Student: The target is a MerR family transcriptional regulator from Propionibacteriales.

Target sequence: MLTIGQLADYVGVTRRAIRHYHALGLLPEPERTASGYRSYHAQHVVELHRIKVLTDAGVPLSRVRGLVDAEQEAFREAAAQIDAELRGRIAELEATRESLDRLAVRGEPFLPPQVTRMQQQMRALGVSERTLQMERDAWLLIQVLFPDLVGYWLDTQQAMLNDPVYRDLYLRTDQAFDYPADDPRLEEIAQATVEWMMTHRPPAQGEWTDDALAQQLVAGYRRGYSPGWRRLMERMAELVQASDDRACRDPDDR

Starting minibinder sequence: MDEYLEELFELLKKLYRTSSVEALAELIEHVANAPDDLFFLAFGIYQIFMGAYLYESFMKNKNQ

Predicted structure:
């Protein structure tokens, strides 16, 4: 004859678990002594041990009733079903781990791999994460608006960054993000950039085709403020306009 | 649909089609005047486009 504490210790479960099993009807209520204490005997030990074997194996408590009383064939069938369910959950968790690993390796799951590779090359050249993020956002929009041009534009940008003059201008422009609007380096960058652009301006190139589906756009985009970049663009516009005024002068004045 | 971005893309197409100094100045000025919340995106689009736009003459100069 055992107390609840002795039963718990003997089988290796808590008193709380035993009371819970009584509440669920998994373990029958014992007789009580003349003093009112629960009195357990051999049958309770056997039944509690069967419950413990199943719960230690990971059987959900809701399924224990169907297994603990099952005949040998019904037990094997129920256990196989639980095992199949567990194998399914393991496969799902493994698929999730693999998906997370692919995202971590790629770094940019929303962009074509070609964009991601170019971003890695630009990072190796010393381009700031700020500028890389700006370009990722721009590439996402371009991919929606002009999906047929993305491959060509990526190839042209990679080729342009192989030119040391263009690369230097690109990196100086990146650094200029942090410059105040009165920094004299902004004028130097603007003049060099306009000179390079005017040297490389192509002839007329014809039309490209719109993607009409691309009219819906991102709202609330806020990434940063750069008085340096804004001043740089202002000076470049002025310098190009000044170049146009010289080009439009009457050639017959010689 | 954002009117600023629509006009930006129209200016990109105009520069690509005409390659005029006037179109280039218009594009750069449009970016310079972008609303603060769109400036970063407009600058990025401009940079990517300019690479593609200048590429053909860059390749001709390289072949000398």
């Amino acid at each position: 004859m055992l107390t609840i504490g002795q039963l718990a210790d003997y089988v290796g479960v808590t008193r709380r678990a035993i009371r819970h099993y009584h509440a669920l009807g998994l373990l029958p209520e014992p007789e009580r002594t003349a003093s009112g204490y629960r009195s357990y005997h051999a049958q309770h030990v056997v039944e509690l041990h069967r419950i413990k074997v199943l719960t230690d194996a990971g059987v959900p408590l809701s399924r224990v009733r169907g297994l603990v009383d099952a005949e040998q064939e019904a037990f094997r069938e129920a256990a196989a079903q639980i095992d199949a369910e567990l194998r399914g959950r393991i496969a799902e968790l493994e698929a999730t781990r693999e998906s997370l690993d692919r995202l971590a390796v790629r770094g940019e799951p929303f962009l074509p791999p070609q964009v991601t590779r170019m971003q890695q090359q630009m990072r190796a050249l010393g381009v700031s994460e700020r500028t890389l993020q700006m370009e990722r956002d721009a590439w996402l929009l371009i991919q929606v608006l002009f999906p047929d041009l993305v491959g060509y534009w990526l190839d042209t940008q990679q080729a342009m960054l192989n030119d040391p003059v263009y690369r230097d201008l690109y990196l100086r422009t990146d650094q200029a993000f942090d410059y105040p609007a009165d920094d004299p380096r902004l004028e130097e960058i603007a003049q060099a950039t306009v000179e390079w652009m005017m040297t490389h301006r192509p002839p007329a190139q014809g039309e490209w085709t719109d993607d009409a589906l691309a009219q819906q756009l991102v709202a609330g985009y806020r990434r940063g403020y750069s008085p340096g970049w804004r001043r740089l663009m202002e000076r470049m516009a002025e310098l190009v306009q000044a170049s146009d005024d010289r080009a439009c002068r009457d050639p017959d004045d010689r | 649909m954002d009117e600023y971005l629509e006009e930006l893309f129209e200016l990109l197409k105009k520069l690509y089609r005409t390659s005029s100094v006037e179109a280039l100045a218009e594009l750069i000025e449009h970016v310079a005047n972008a609303p603060d919340d769109l400036f970063f995106l407009a600058f990025g689009i401009y940079q990517i486009f300019m690479g593609a736009y200048l590429y053909e003459s860059f390749m001709k100069n390289k072949n000398q």

Tutor: All structures here are modelled, and every effect on binding is predicted from those models rather than measured.

Student: What does F40E/F49Y, in the binder's third helix, do?

Tutor: The pair is predicted to be deleterious. Phe40 lies among the target's Arg130, Met134, Phe177, Tyr221, Arg223 and Trp229. Glutamate hydrogen-bonds to the target's Gly224 backbone but gives up the aromatic neighbours, while Tyr49 meets target Trp153 and Trp208 as phenylalanine does. Losing the ring at 40 is the likelier cause, though this step cannot separate the replacements. The starting sequence remains the working design.

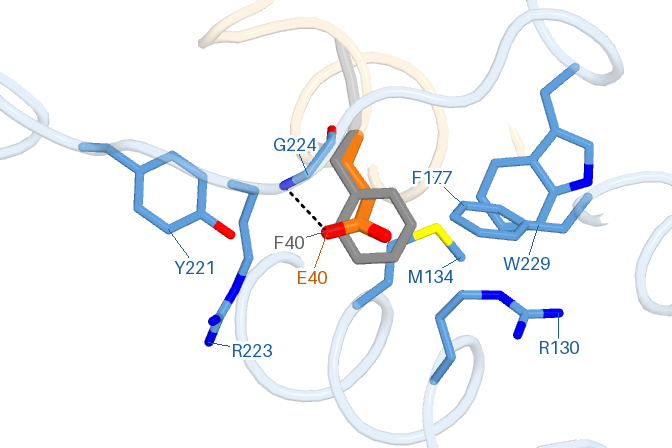
F40E, with the old side chain gray, the new one orange and target residues blue, including Met134, Phe177 and Trp229. In every panel, a dashed line is a polar contact in that particular model; a bond that most other predictions lack is treated as absent in the text.

Student: What about L5F, in the first helix?

Tutor: It is predicted to be neutral and is not kept. Leu5 only grazes target Leu217. The larger ring rests against both Leu217 and Val218, but this extra hydrophobic contact brings no evident gain.

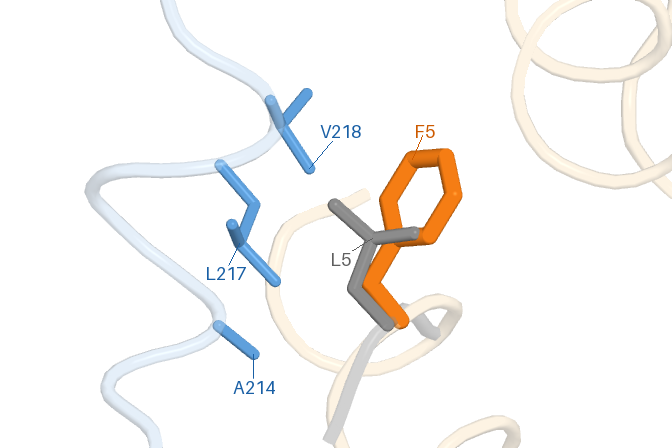
L5F beside target Ala214, Leu217 and Val218.

Student: And V21F/N61D, in the second and third helices?

Tutor: Computed binding is about the same, so the working design stands. Phe21 keeps valine's contacts with target Met198 and Asp244, trading Val240 for Arg201 and Ser243. Binder residue 61 scarcely reaches the target in either form. Elsewhere, binder Lys13 loses its salt bridge to target Asp210, so gains and losses may cancel.

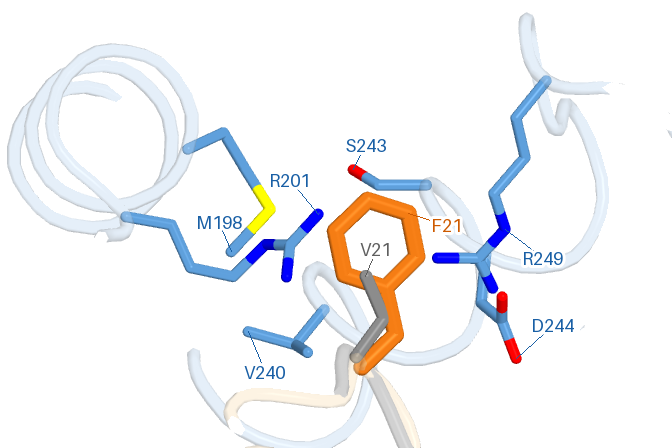
V21F among target Met198, Arg201, Val240, Ser243 and Asp244.

Student: How does V21I/Q47R fare?

Tutor: It is computed to be favorable, and both replacements enter the working design. Ile21 retains target Met198 and Val240 and touches Arg201 in place of Asp244. In the third helix, Gln47 makes only glancing contact, whereas the longer Arg47 lies along target Tyr170 and Thr173 and hydrogen-bonds to the Tyr170 backbone. Binder Phe40 also gains a backbone hydrogen bond with target Gly224. Either replacement could be responsible.

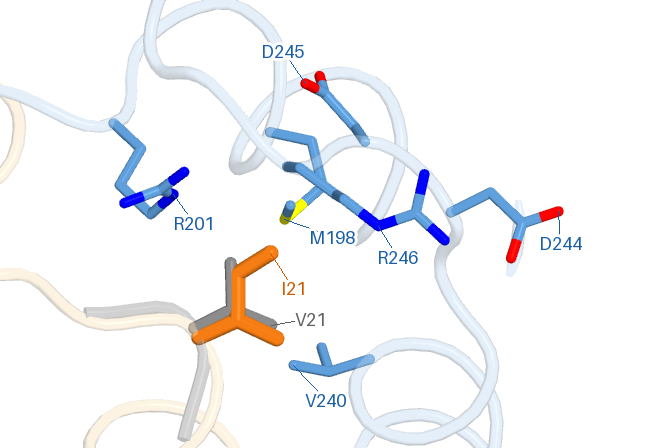
V21I with target Met198, Arg201, Val240 and Asp244.

Student: What happens with Y16E/I21D?

Tutor: This variant is predicted to bind worse and is dropped. Tyr16, in the first helix, rests on the target loop at Gln205, Gly206 and Trp208. Glutamate keeps the backbone hydrogen bond to Gln205 and bonds to Trp208, but covers less of the loop. Asp21 forms a salt bridge with target Arg201, yet leaves Met198 and Val240 and sits near the like charge of Asp244. Lost nonpolar contact and repulsion plausibly outweigh the new polar bonds.

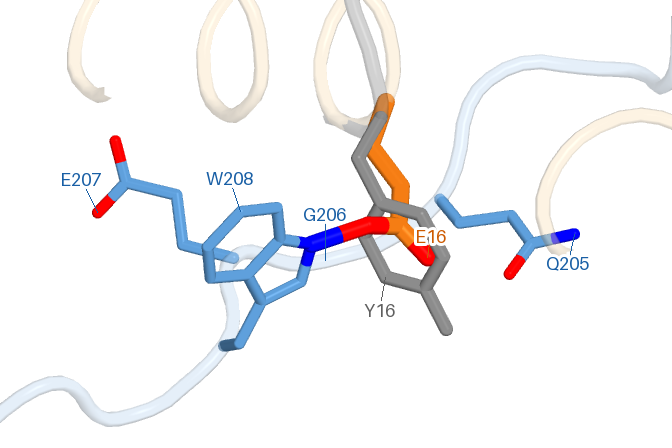
Y16E beside target Gln205, Gly206, Glu207 and Trp208.

Student: What does F40E/N61K give?

Tutor: The computed effect is unfavorable, and neither replacement is kept. Glu40 stays near target Arg223 and Gly224 but loses Phe177, Tyr225, Trp229 and the backbone bond to Gly224. Binder Asn61, which hydrogen-bonds to target His200 in the working design, becomes a lysine that touches Thr199 instead. Both changes could cost something.

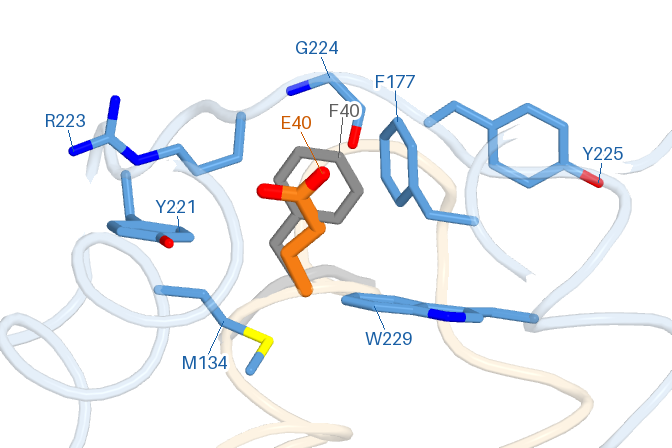
F40E with target Phe177, Arg223, Gly224, Tyr225 and Trp229.

Student: And F40E by itself?

Tutor: Alone, it is also predicted to be deleterious, so Phe40 stays. Of the target residues around the ring, glutamate retains only Gly224, without the backbone bond, and binder Phe39 parts from target Tyr225. This isolates position 40. A carboxylate is costly to remove from water, and it probably fills this largely aromatic pocket poorly.

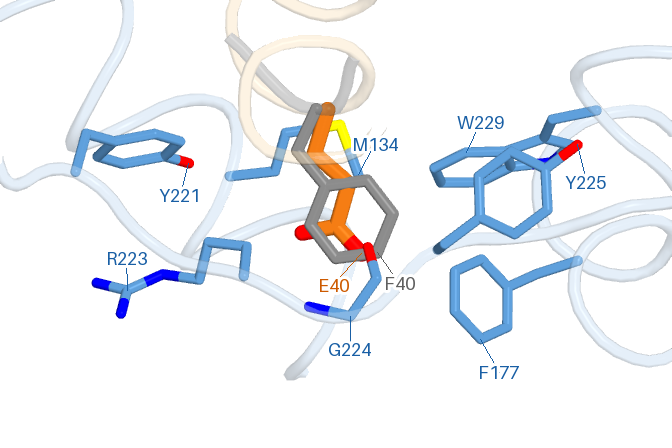
F40E amid target Phe177, Gly224, Tyr225 and Trp229.

Student: What about L54F, further along the third helix?

Tutor: This replacement is predicted to be beneficial and is carried forward. Leucine contacts target Trp196, Met197 and His200; phenylalanine holds these and extends to Arg201 and Pro202. The broader ring seems to fill the space where the target's helix gives way to a loop, even though binder Leu24 and Met50 lose touch with target Met197, and binder Tyr53 with target Arg201.

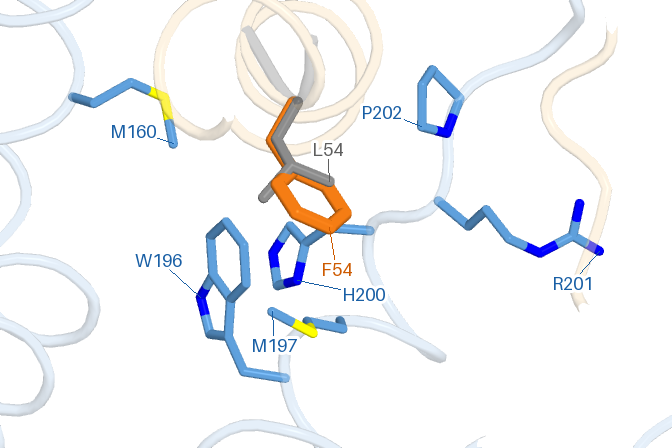
L54F with target Trp196, Met197, His200, Arg201 and Pro202.

Student: How does A25K/Y53H compare?

Tutor: It is predicted to bind worse, leaving the working design unchanged. Lys25, in the second helix, adds target Gln241 to alanine's contact with Val240. His53, in the third, preserves tyrosine's contacts with target Pro202 and Gln205 and adds a hydrogen bond to the latter. These apparent gains do not explain the result.

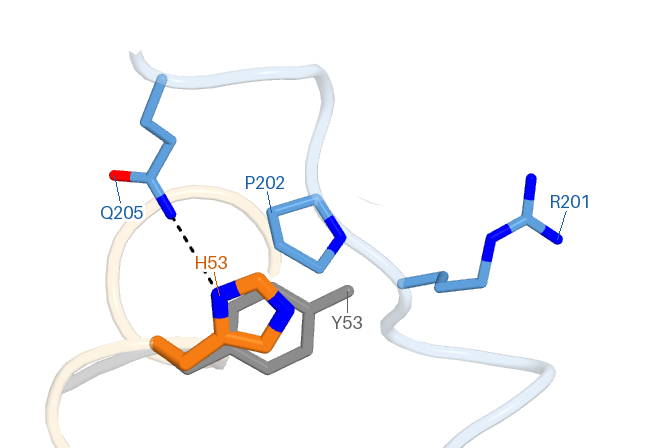
Y53H beside target Arg201, Pro202 and Gln205.

Student: What does F40E do now that Phe54 is present?

Tutor: It is again computed to be unfavorable and is discarded. Glutamate keeps target Met134 and Gly224 as neighbours but loses Phe177, Tyr225 and the backbone hydrogen bond. New contacts elsewhere, including a hydrogen bond from binder Glu56 to target Tyr152, apparently cannot make up for the ring.

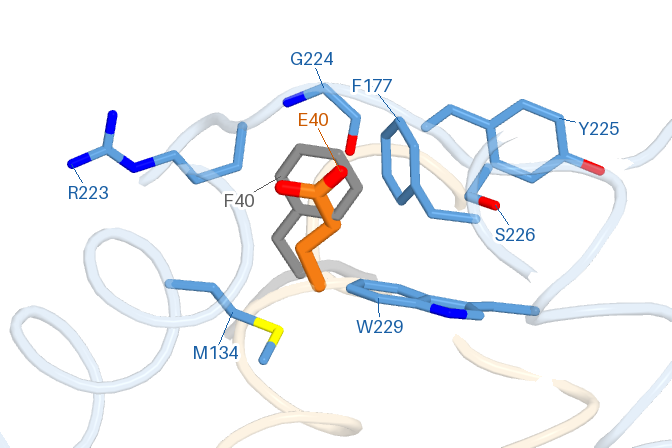
F40E near target Met134, Phe177, Gly224 and Tyr225.

Student: And S20Y, in the loop between the binder's first two helices?

Tutor: The prediction is neutral, so Ser20 remains. Serine just brushes target Arg201, while tyrosine reaches Pro251. That proline lies near the end of the target chain, which may be too mobile to offer much support.

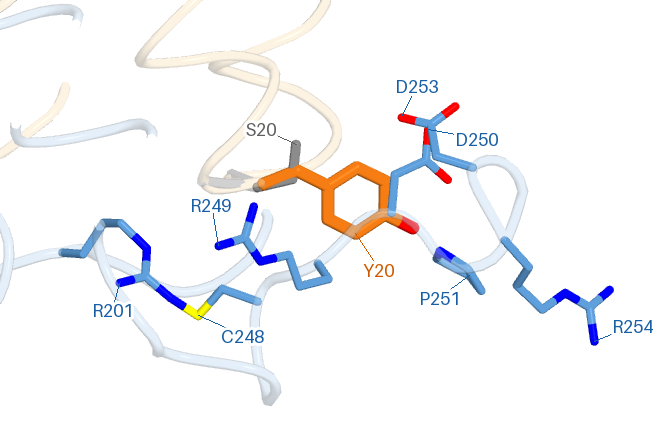
S20Y with target Arg201, Arg249, Asp250 and Pro251.

Student: What comes of L12I/S19R?

Tutor: The pair is predicted to be strongly deleterious and is set aside. Ile12, in the first helix, touches target Trp208 as leucine does. The small Ser19, in the following loop, fits against target Pro203, with hydrogen bonds to Arg201 and the Pro202 backbone. Arginine bonds to the Pro203 backbone instead and spreads over Pro202, Ala204 and Gln205, while binder Tyr16 loses its backbone pairing with Gln205. Its bulk probably disturbs the fit along this target loop, although Ile12 may contribute.

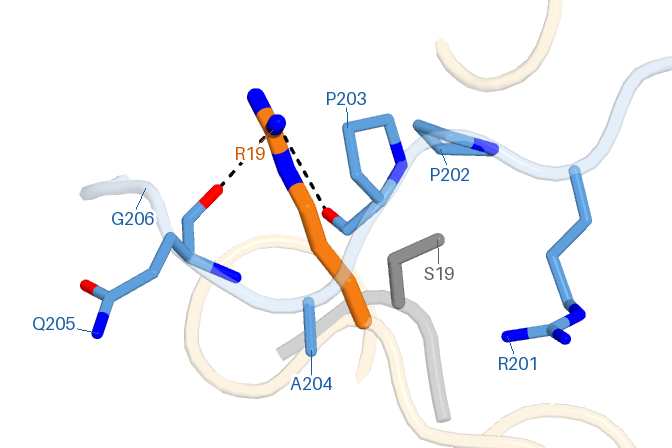
S19R along target Arg201, Pro202, Pro203, Ala204 and Gln205.

Student: What about I28L/F58Y, in the second and third helices?

Tutor: This design is predicted to bind better and becomes the working design. Leu28 keeps target Met233, Met236 and Ala237, exchanging Met197 for Val240. Tyr58 retains the ring's contacts with target Met160 and Asp163, adds Trp196 and His200, and hydrogen-bonds to Asp163. Tyrosine seems suited to a hydrophobic patch with an acidic rim, but the credit belongs to the pair.

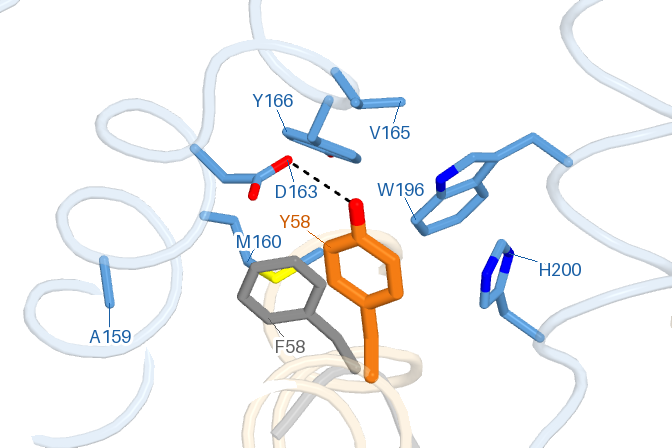
F58Y among target Met160, Asp163, Trp196 and His200.

Student: What does F54L do in this setting?

Tutor: The reversal is computed to be strongly unfavorable, so Phe54 is retained. Leucine still meets target Met197 and His200 but loses Trp196, Arg201 and Pro202. The salt bridge from binder Lys62 to target Asp163 also disappears. Single replacements in both directions now favor the ring, probably for its greater reach.

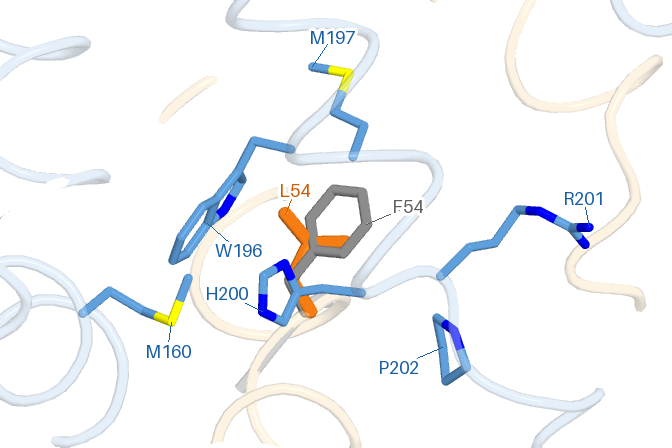
F54L with target Trp196, Met197, His200, Arg201 and Pro202.

Student: And F49L?

Tutor: It is predicted to be neutral and is not adopted. Leucine touches target Trp153 and Trp208 just as phenylalanine does, suggesting that an aliphatic side chain suffices here. Binder Tyr58 loses its hydrogen bond to target Asp163 with no overall penalty, a reason not to lean heavily on that bond.

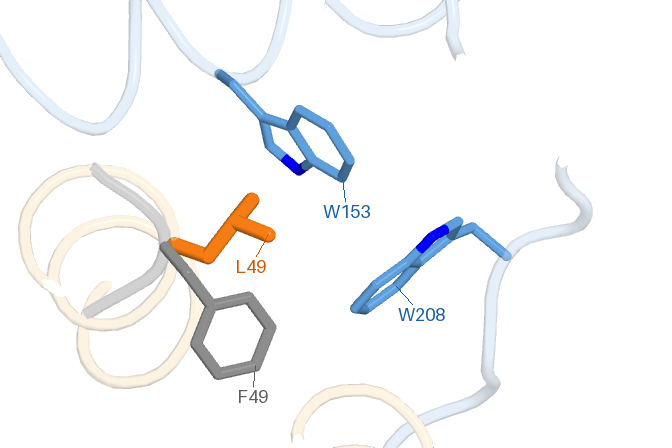
F49L beside target Trp153 and Trp208.

Student: Which design comes out best overall?

Tutor: The one carrying V21I/I28L/Q47R/L54F/F58Y. It is predicted to bind far better than the start, and its interface is modelled with confidence.

Final sequence: MDEYLEELFELLKKLYRTSSIEALAELLEHVANAPDDLFFLAFGIYRIFMGAYFYESYMKNKNQ

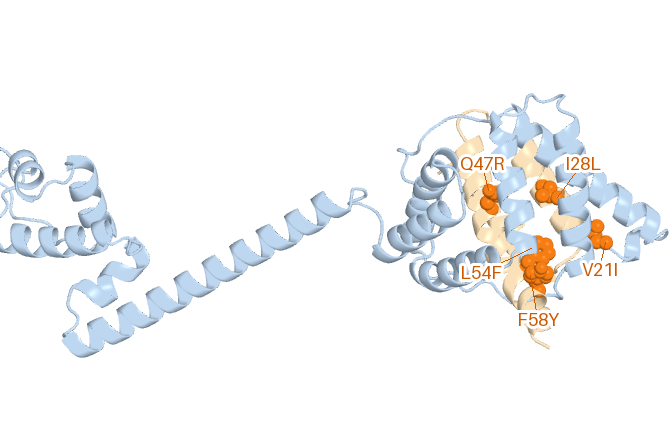
The whole final complex, with the target pale blue, the binder pale orange and side chains that differ from the start as orange spheres.

Student: What does this target want from a binder?

Tutor: The predictions favor a broad hydrophobic face built around the binder's third helix. The clearest evidence supports Phe40, by target Phe177 and Tyr225, and Phe54, spanning target Trp196 to Pro202. Binder position 49 accepts phenylalanine or leucine. Ile21 with Arg47, and Leu28 with Tyr58, are favored as pairs, each combining an aliphatic contact near target Val240 with a side chain that both lies against the target and hydrogen-bonds to it.

The predictions also favor keeping binder Tyr16 and a small Ser19 against the target loop from Arg201 to Trp208, though that evidence comes from paired replacements. They argue against glutamate at binder position 40, leucine at 54 and, less certainly, acidic residues at 16 and 21, arginine at 19, and Lys25 or His53. Extra rings at the peripheral positions 5 and 20 bring no predicted benefit.